# Shaping a nanobody against a helical face of ZapA

A tyrosine sits among the valine, phenylalanine and methionine side chains on one helical face of ZapA, a cell division protein from Prevotellaceae. The binder aimed at this face is a 126-residue nanobody.

Target sequence, possibly one domain of the protein: MAEENNKLHIKLHVYDTDISVNVLRDDEAYYRRAAKLITDTVNTYAAVFKGRKTDKELLYMALIDIALRFEKESGRNDTAPYSDILGKLTSEIEEALK

Starting nanobody: QVQLVESGGGLVQAGDSLRLSCAASGRTISDYTMAWFRQAPGKEREFVAAIGWLFDITYYADSVRGRFTISKDNAKNTVNLRMNSLKSEDTAIYYCAAARYFPLALRGPESAYDYWGQGTQVTVSS

Predicted complex (target, then binder):
């Protein structure tokens, strides 16, 4: 089928985890760029805080970083509830970093 | 988009302190990781210090750790480098640099930074 020829089963290496996904061929590059962005962001924070923060804390810091870039670039109308969540996560991470 | 101007360089004696300032215009620095680099005569430009756009995370080259402090002044839209216990090895042109958001690896290569100032000379005589 033409639909099956447009789909790929790929394994993304994200930081320390492999995640298998089925993606459209045209979307594969986006998935690989996203996996790289996450991995690179986590590794940046890991280099700063090596031995002083858990992997969970580093992952949340990376998540906040990437989510804030999204919020600042998109300007989407439905971001208000998301902004409230980011504020709570930021406060929790800052408390944990003490 | 962002224009950077360094100031505060000069001639000082070994052991002295000096404060460099980097004034940013065109955009607020809130979305930018700011860094200082330096270049001594005949050498490659090298990383000195950076302050991240998020969490106020700082990072220093080993040669300056404990002697230099990078900080932001949001009210003045400036980034500062306080340099204590200066050595003759610190003699260089100091450059302010900016990258939007967090560059991949905080101590990333020069290519990670998109905006640069003209530099300010620091000379430490012994």
């Amino acid at each position: 089928m033409a639909e099956e020829n447009n789909k790929l089963h790929i394994k993304l290496h994200v930081y320390d985890t492999d995640i298998s996904v089925n993606v459209l061929r045209d979307d594969e590059a986006y998935y690989r760029r996203a996996a790289k962005l996450i991995t690179d962001t986590v590794n940046t924070y890991a280099a700063v805080f090596k031995g002083r923060k858990t992997d969970k804390e580093l992952l949340y810091m990376a998540l906040i970083d990437i989510a804030l870039r999204f919020e600042k670039e998109s300007g989407r109308n439905d971001t208000a509830p998301y902004s409230d969540i980011l504020g709570k996560l930021t406060s929790e991470i800052e408390e944990a970093l003490k | 988009q962002v224009q950077l101007v360094e100031s505060g360089g000069g001639l000082v004696q070994a052991g002295d302190s000096l404060r460099l300032s980097c004034a940013a215009s065109g955009r607020t620095i809130s979305d930018y990781t700011m860094a200082w680099f330096r270049q001594a005569p005949g050498k490659e430009r090298e990383f000195v210090a950076a302050i991240g756009w998020l969490f106020d995370i700082t990072y220093y080259a080993d040669s300056v750790r404990g002697r230099f402090t990078i900080s932001k002044d949001n009210a003045k839209n400036t980034v500062n480098l306080r340099m204590n216990s200066l050595k003759s090895e610190d003699t260089a042109i100091y450059y302010c640099a900016a990258a939007r958001y967090f560059p991949l690896a905080l101590r990333g290569p020069e290519s990670a930074y998109d905006y640069w100032g003209q530099g300010t000379q620091v000379t430490v005589s012994s």

Numbering runs sequentially along each chain, without an antibody scheme. All structures and binding changes come from a computational prediction, and none is measured.

That tyrosine is the target's Y45, which forms a hydrophobic patch with V48, F49, M61, I64 and L68. Polar T44 and the charged D65, R69, K72 and E73 complete the main site. Initially, the binder's CDR2 covers the patch with W53, L54, F55 and I57, while D31 in CDR1 and R100 and Y101 in CDR3 meet the charged stretch. Substitutions always refer to the binder, and each mutant is built on and compared with the baseline, the best design so far.

## 1. I57P/Y101F/F102L

I57P/Y101F/F102L ranks far worse, with no reliable pose to inspect. In the baseline, binder I57 rests on the target's Y45, V48 and F49, and binder Y101 hydrogen-bonds to E73. Proline may distort CDR2, and phenylalanine lacks tyrosine's hydroxyl. Binder F102 only grazes R69, but the three effects cannot be separated.

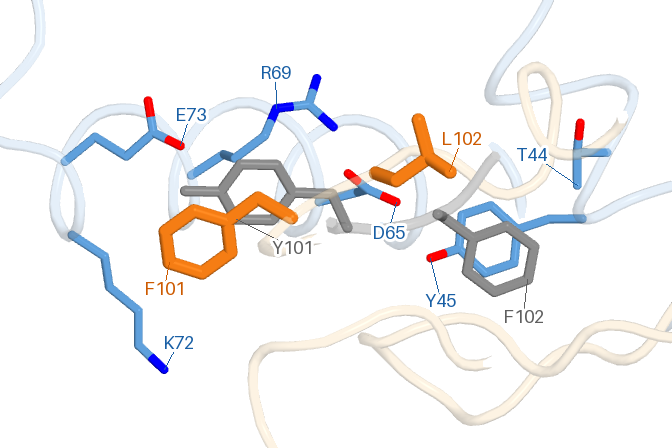
Y101F and F102L near target R69, K72 and E73, with old side chains gray, new ones orange and target residues blue. Each close-up shows one of several predicted models, with close polar atoms joined by dashes; the text follows the consensus of the predictions, so the two can differ.

## 2. D31N/W53F/F55M

D31N/W53F/F55M is predicted to diminish binding sharply, and its placement is uncertain. Asparagine removes the charge that pairs with target K72. Phenylalanine lacks the size and hydrogen-bond donor of binder W53, which bonds to target D65, and methionine replaces a ring lying against target Y45, M61 and I64. Any of these could contribute.

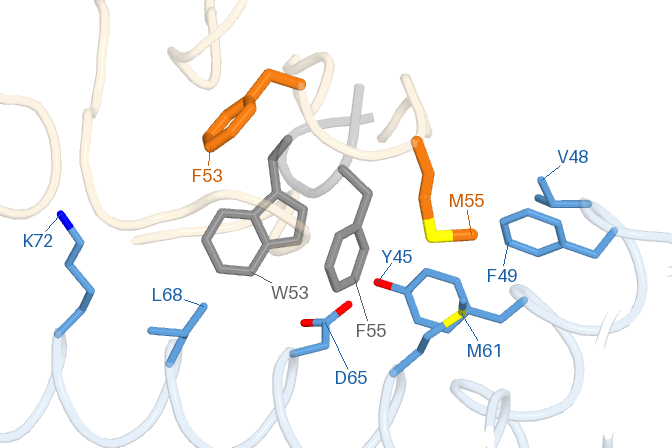
F55M and W53F with target Y45, M61, D65, L68 and K72.

## 3. F55M/Y101K/A105L

F55M/Y101K/A105L also ranks far worse and yields no dependable complex. Besides removing the ring at 55, it swaps the tyrosine lying across target R69, K72 and E73 for a lysine, which the two basic residues might repel. Binder A105 has no consistent contact to lose.

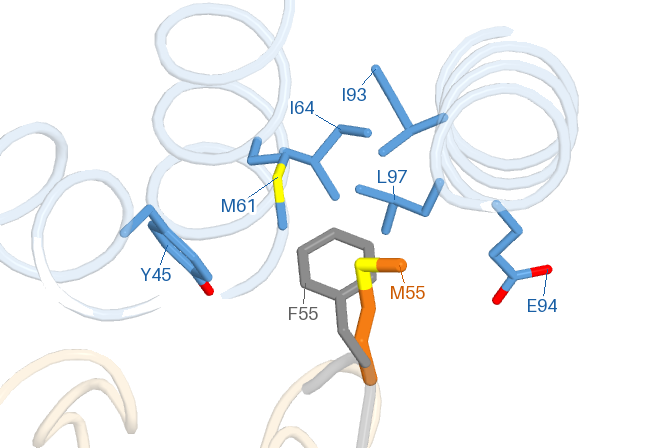
F55M, overlaid on the baseline pose, with target Y45, M61, I64 and I93.

## 4. P103T/L104S/R107L

P103T/L104S/R107L ranks better and becomes the baseline. The old CDR3 residues make little or no contact. Now T103 sits against the target's T44 and Y45 and hydrogen-bonds to D65, S104 hydrogen-bonds to T44, and L107 leans on that same threonine. Binder Y59 also reaches V48.

Threonine offers both a hydroxyl and a methyl group, so this mix of polar and nonpolar partners plausibly suits T44. The added contacts appear to outweigh the losses, which include binder W53's hydrogen bond to D65, though no single substitution can take the credit.

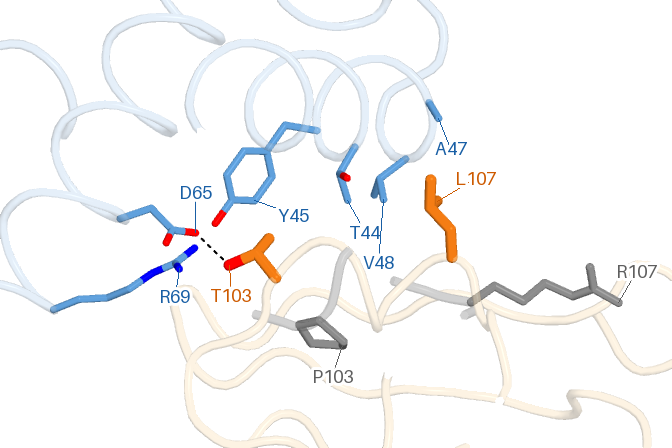
P103T and R107L with target T44, Y45, A47 and D65.

## 5. D31F/F55Y/S104G

Predicted binding diminishes with D31F/F55Y/S104G. Binder F31 touches target K72 but cannot form the salt bridge. Y55 gains a hydrogen bond to the backbone of target M61 while losing I64, and G104 gives up the bond to T44. Binder Y59 also leaves V48. One new hydrogen bond seems too little compensation.

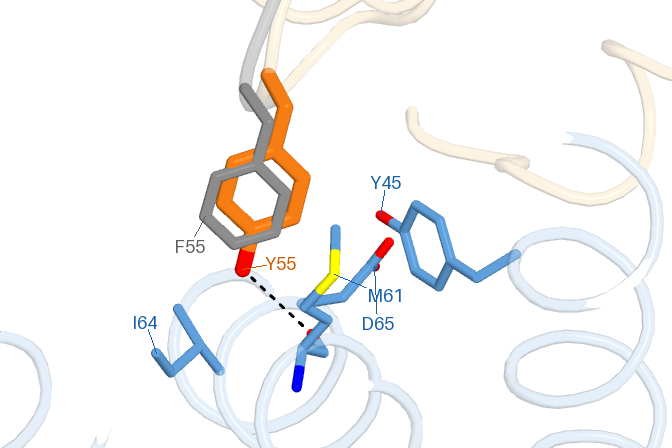
F55Y with target Y45, M61, I64 and D65.

## 6. T58S/R100P/L107E

T58S/R100P/L107E ranks far below the baseline, without a trustworthy pose. Binder T58 only brushes target V48, so the other substitutions are likelier causes. Proline removes R100's salt bridge to target E73 and constrains the CDR3 backbone, while glutamate puts a charge where leucine covers target T44.

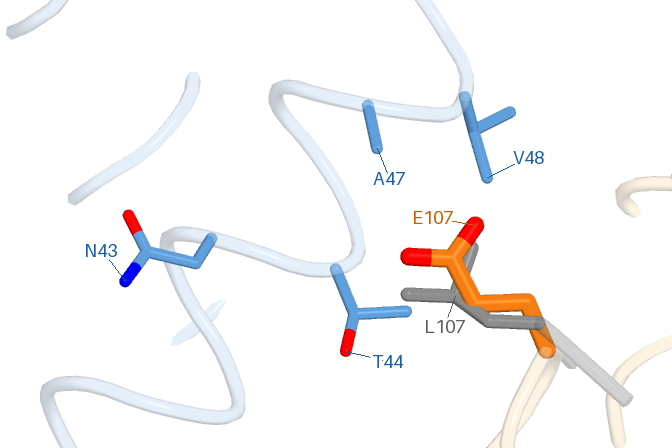
L107E, overlaid on the baseline pose, with target T44, A47 and V48.

## 7. S104Y

S104Y leaves the ranking essentially unchanged and is not kept. The serine's hydrogen bond to target T44 disappears, and the tyrosine hardly reaches that residue. This lone substitution suggests that the bond is dispensable and that position 104 has room for bulk.

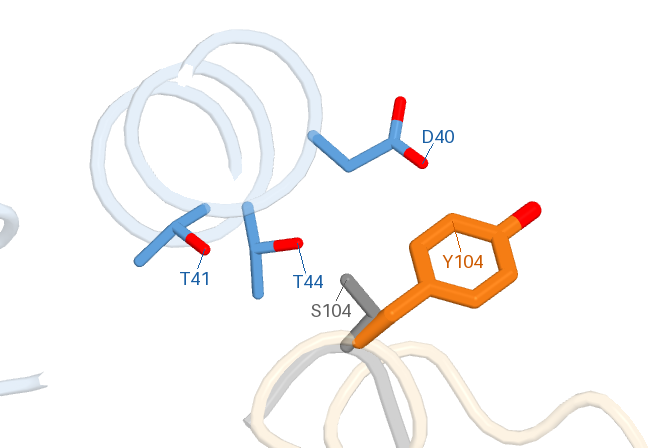
S104Y with target D40, T41 and T44.

## 8. I29L/I57V/F102N

I29L/I57V/F102N is predicted to boost binding and is carried forward. The shorter V57 keeps the target's V48 and F49 but lets go of Y45, and binder L54 regains L68. Positions 29 and 102 make no lasting contact before or after.

The contacts do not readily explain the gain: binder S104 loses its hydrogen bond, and binder R27 and R100 approach the like-charged target R76. An indirect effect on loop shape is possible.

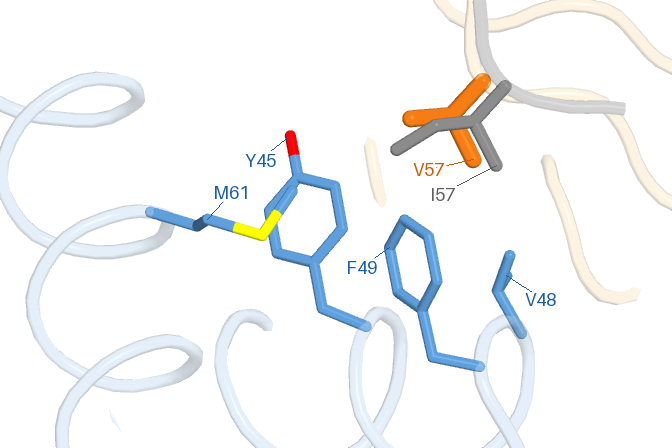
I57V with target Y45, V48, F49 and M61.

## 9. V57A/Y59T/T103V

V57A/Y59T/T103V ranks about level, so the baseline stays. Binder A57 retains only target F49, and T59 scarcely reaches V48. Valine at 103 cannot hydrogen-bond to target D65, but it holds T44 and Y45 and adds T41, while binder W53 resumes bonding to D65. These changes may offset one another, and the hydroxyl at 103 looks replaceable in this setting.

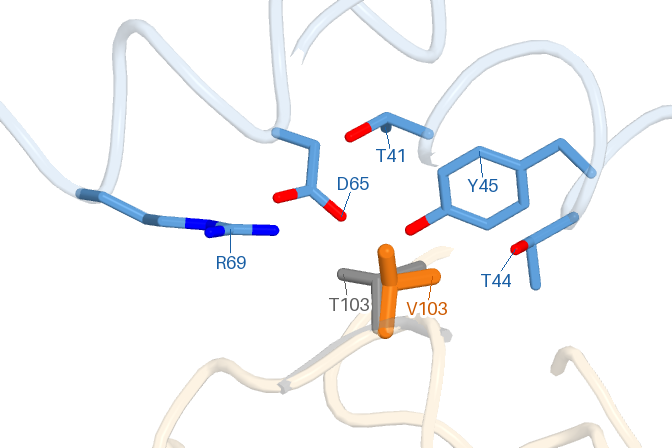
T103V with target T41, T44, Y45 and D65.

## 10. W53Q/F55M/L107H

A large drop in predicted binding follows W53Q/F55M/L107H. Binder W53 covers the target's D65, L68 and R69, whereas glutamine only skims D65. Likewise, M55 keeps just a trace of contact with M61 where phenylalanine spans Y45, M61 and I64. H107 preserves leucine's contacts with T44 and A47, which points to the two lost CDR2 rings as the likelier problem.

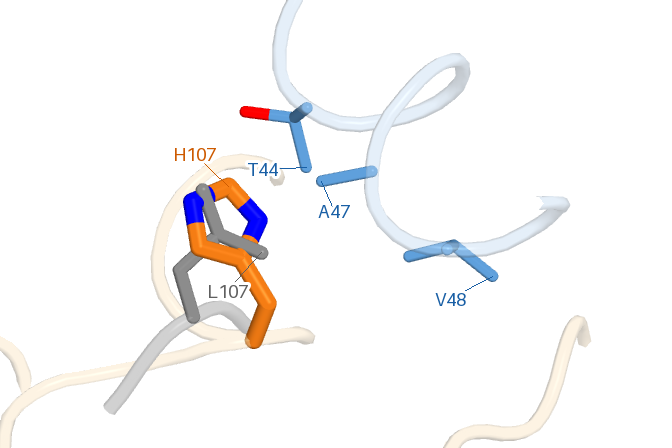
L107H with target T44, A47 and V48.

## 11. F55L/R100G/L106V

F55L/R100G/L106V ranks much worse, and the model finds no convincing arrangement. Leucine keeps position 55 hydrophobic but offers no flat ring to target Y45. Glycine removes the salt bridge to target E73 and may loosen CDR3, and valine shortens a side chain resting on target T44. Their individual costs are unknown.

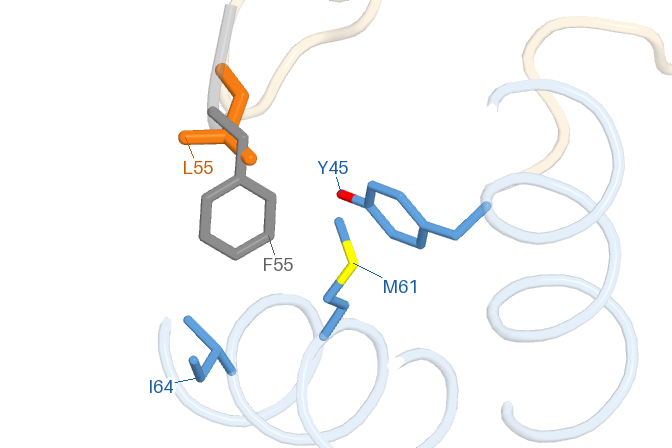
F55L with target Y45, M61 and I64.

## 12. L54A

L54A boosts predicted binding and gives a new baseline. Leucine contacts the target's I64, D65 and L68, while alanine touches only D65. Binder T103 now also presses against D65, although binder R100 loses its salt bridge to E73 and binder Y101 its backbone hydrogen bond to R69.

The gain belongs to this one substitution, despite the lost contacts. One reading is that leucine crowds the helix around D65 and alanine lets the neighbouring residues settle.

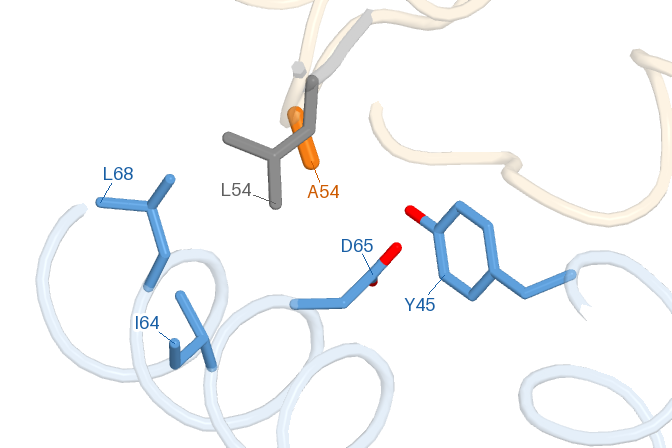
L54A with target Y45, I64, D65 and L68.

## 13. V57I/T103P/S104A

V57I/T103P/S104A ranks worse. Back at 103, proline touches only target T41, giving up threonine's contacts with T44, Y45 and D65, including the hydrogen bond. Binder I57 trades V48 for Y45, and position 104 stays marginal. Binder R100 and Y101 both bond to E73 again without rescuing the mutant. The lost packing at 103 is a plausible cause, though it is not isolated.

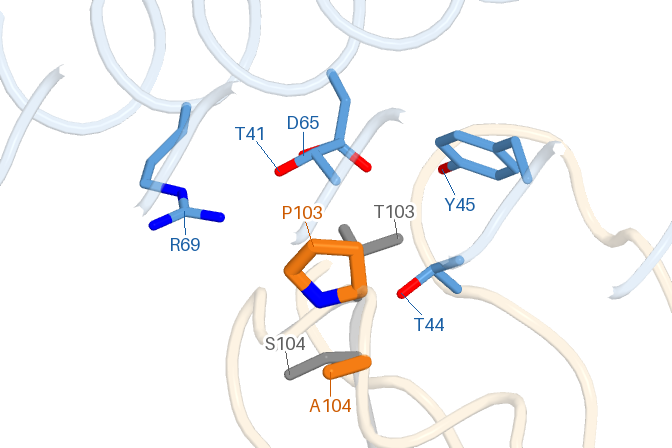
T103P and S104A with target T41, T44, Y45 and D65.

## 14. W53Y/V57I/Y101H

W53Y/V57I/Y101H is expected to diminish binding. Binder Y53 hydrogen-bonds to target D65 and R69 but no longer covers L68 or K72. H101 contacts R69, including through a backbone hydrogen bond, while losing K72 and E73, and I57 again exchanges V48 for Y45. Broad ring coverage appears to be worth more here than extra polar bonds.

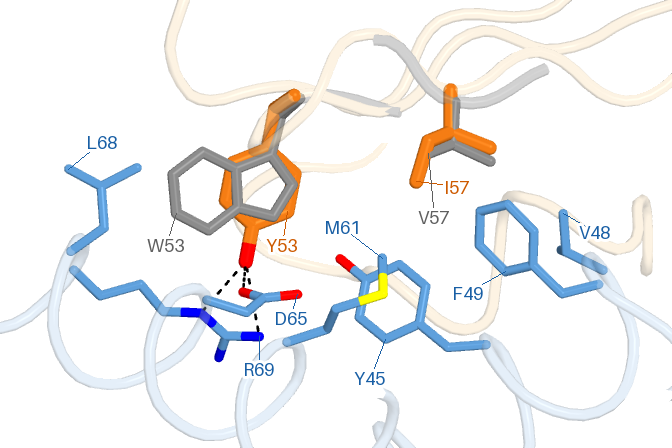
W53Y and V57I with target Y45, V48, F49, D65, L68 and R69.

## 15. F55V/Y101Q/S104P

With F55V/Y101Q/S104P the design ranks far worse and has no well-defined pose. Valine is probably too short to span the target's Y45, M61 and I64, and glutamine offers no ring to lie along R69 and K72. Proline replaces a serine with little contact, but it could still alter the loop.

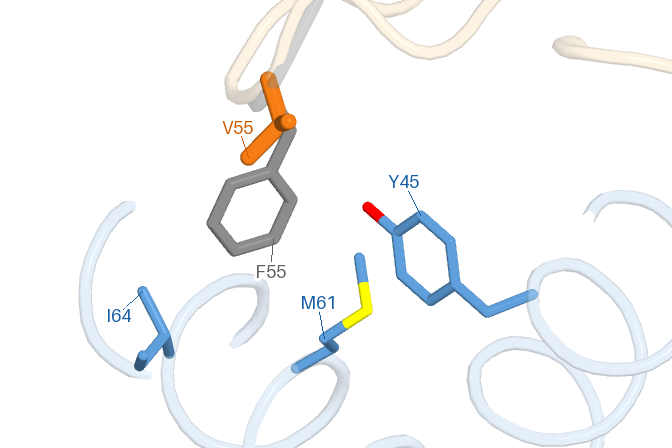
F55V, overlaid on the baseline pose, with target Y45, M61 and I64.

## 16. W53R/S104N/L107W

W53R/S104N/L107W greatly diminishes predicted binding and shifts the pose. Of tryptophan's partners, binder R53 keeps only target R69, placing two positive charges together. Binder Y101 comes off R69 and K72, and binder Y59 off V48. W107 still meets target T44 and A47 and N104 remains peripheral, so lost coverage and repulsion at 53 are the likeliest explanation.

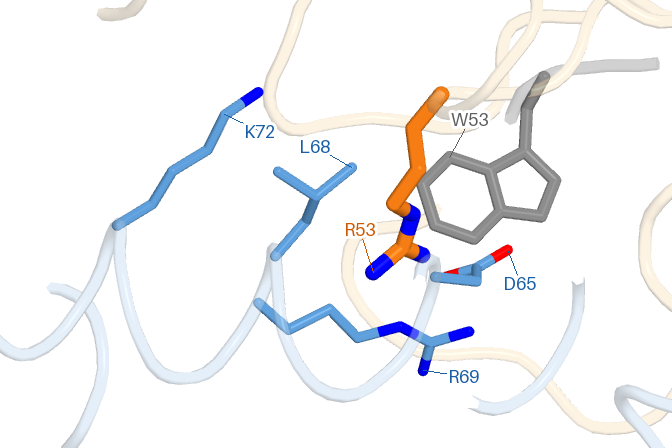
W53R with target D65, L68, R69 and K72.

## 17. S104R

S104R makes no appreciable difference to the ranking, and serine stays. Both side chains only graze target T44. As with tyrosine, a much larger residue is tolerated, suggesting that this position lies at the edge of the interface.

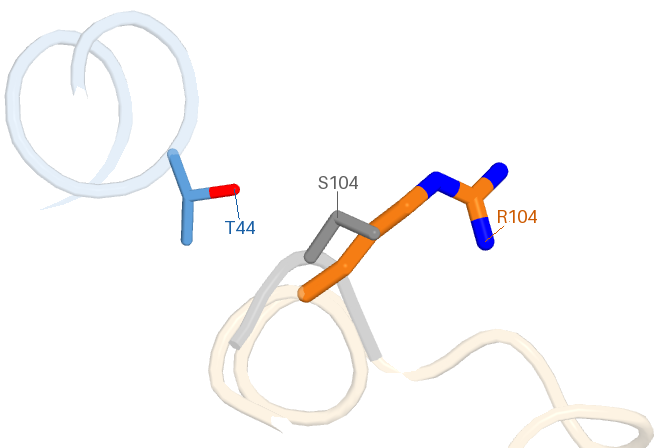
S104R with target T44.

## What the predictions favor

The best design comes from mutant 12 and carries I29L/L54A/I57V/F102N/P103T/L104S/R107L. It ranks far better than the starting nanobody, with moderate confidence in its predicted interface.

Final nanobody: QVQLVESGGGLVQAGDSLRLSCAASGRTLSDYTMAWFRQAPGKEREFVAAIGWAFDVTYYADSVRGRFTISKDNAKNTVNLRMNSLKSEDTAIYYCAAARYNTSALLGPESAYDYWGQGTQVTVSS

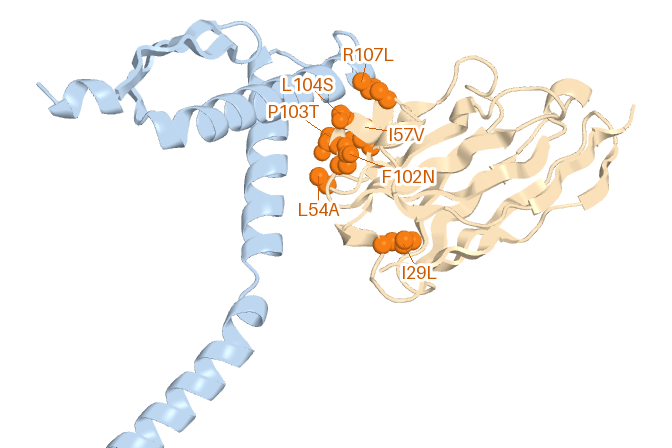
The final complex, with the target pale blue, the binder pale orange and side chains that differ from the start as orange spheres.

The predictions favor three aromatic residues on the binder: F55 against the target's Y45, M61 and I64, W53 across D65, L68, R69 and K72, and Y101 along R69, K72 and E73. Every mutant replacing one of them ranks worse, even with another ring, although each also carries other substitutions.

Around these, the model prefers compact side chains. Alanine at binder position 54 has the clearest support, as a lone substitution. Valine fits at 57, against target V48 and F49, with binder Y59 alongside. Position 103 suits threonine or valine packed on target T44 and Y45, and leucines at 106 and 107 cover T44, with the latter reaching A47. Position 104 tolerates serine, tyrosine or arginine.

Binder D31 retains a salt bridge to target K72 and is worth keeping. The bridge from binder R100 to E73 appears optional, but mutants with proline or glycine at 100 fare badly. The predictions also argue against positive charge facing target R69, proline at 57 or 103, and any trade of broad aromatic packing for additional hydrogen bonds.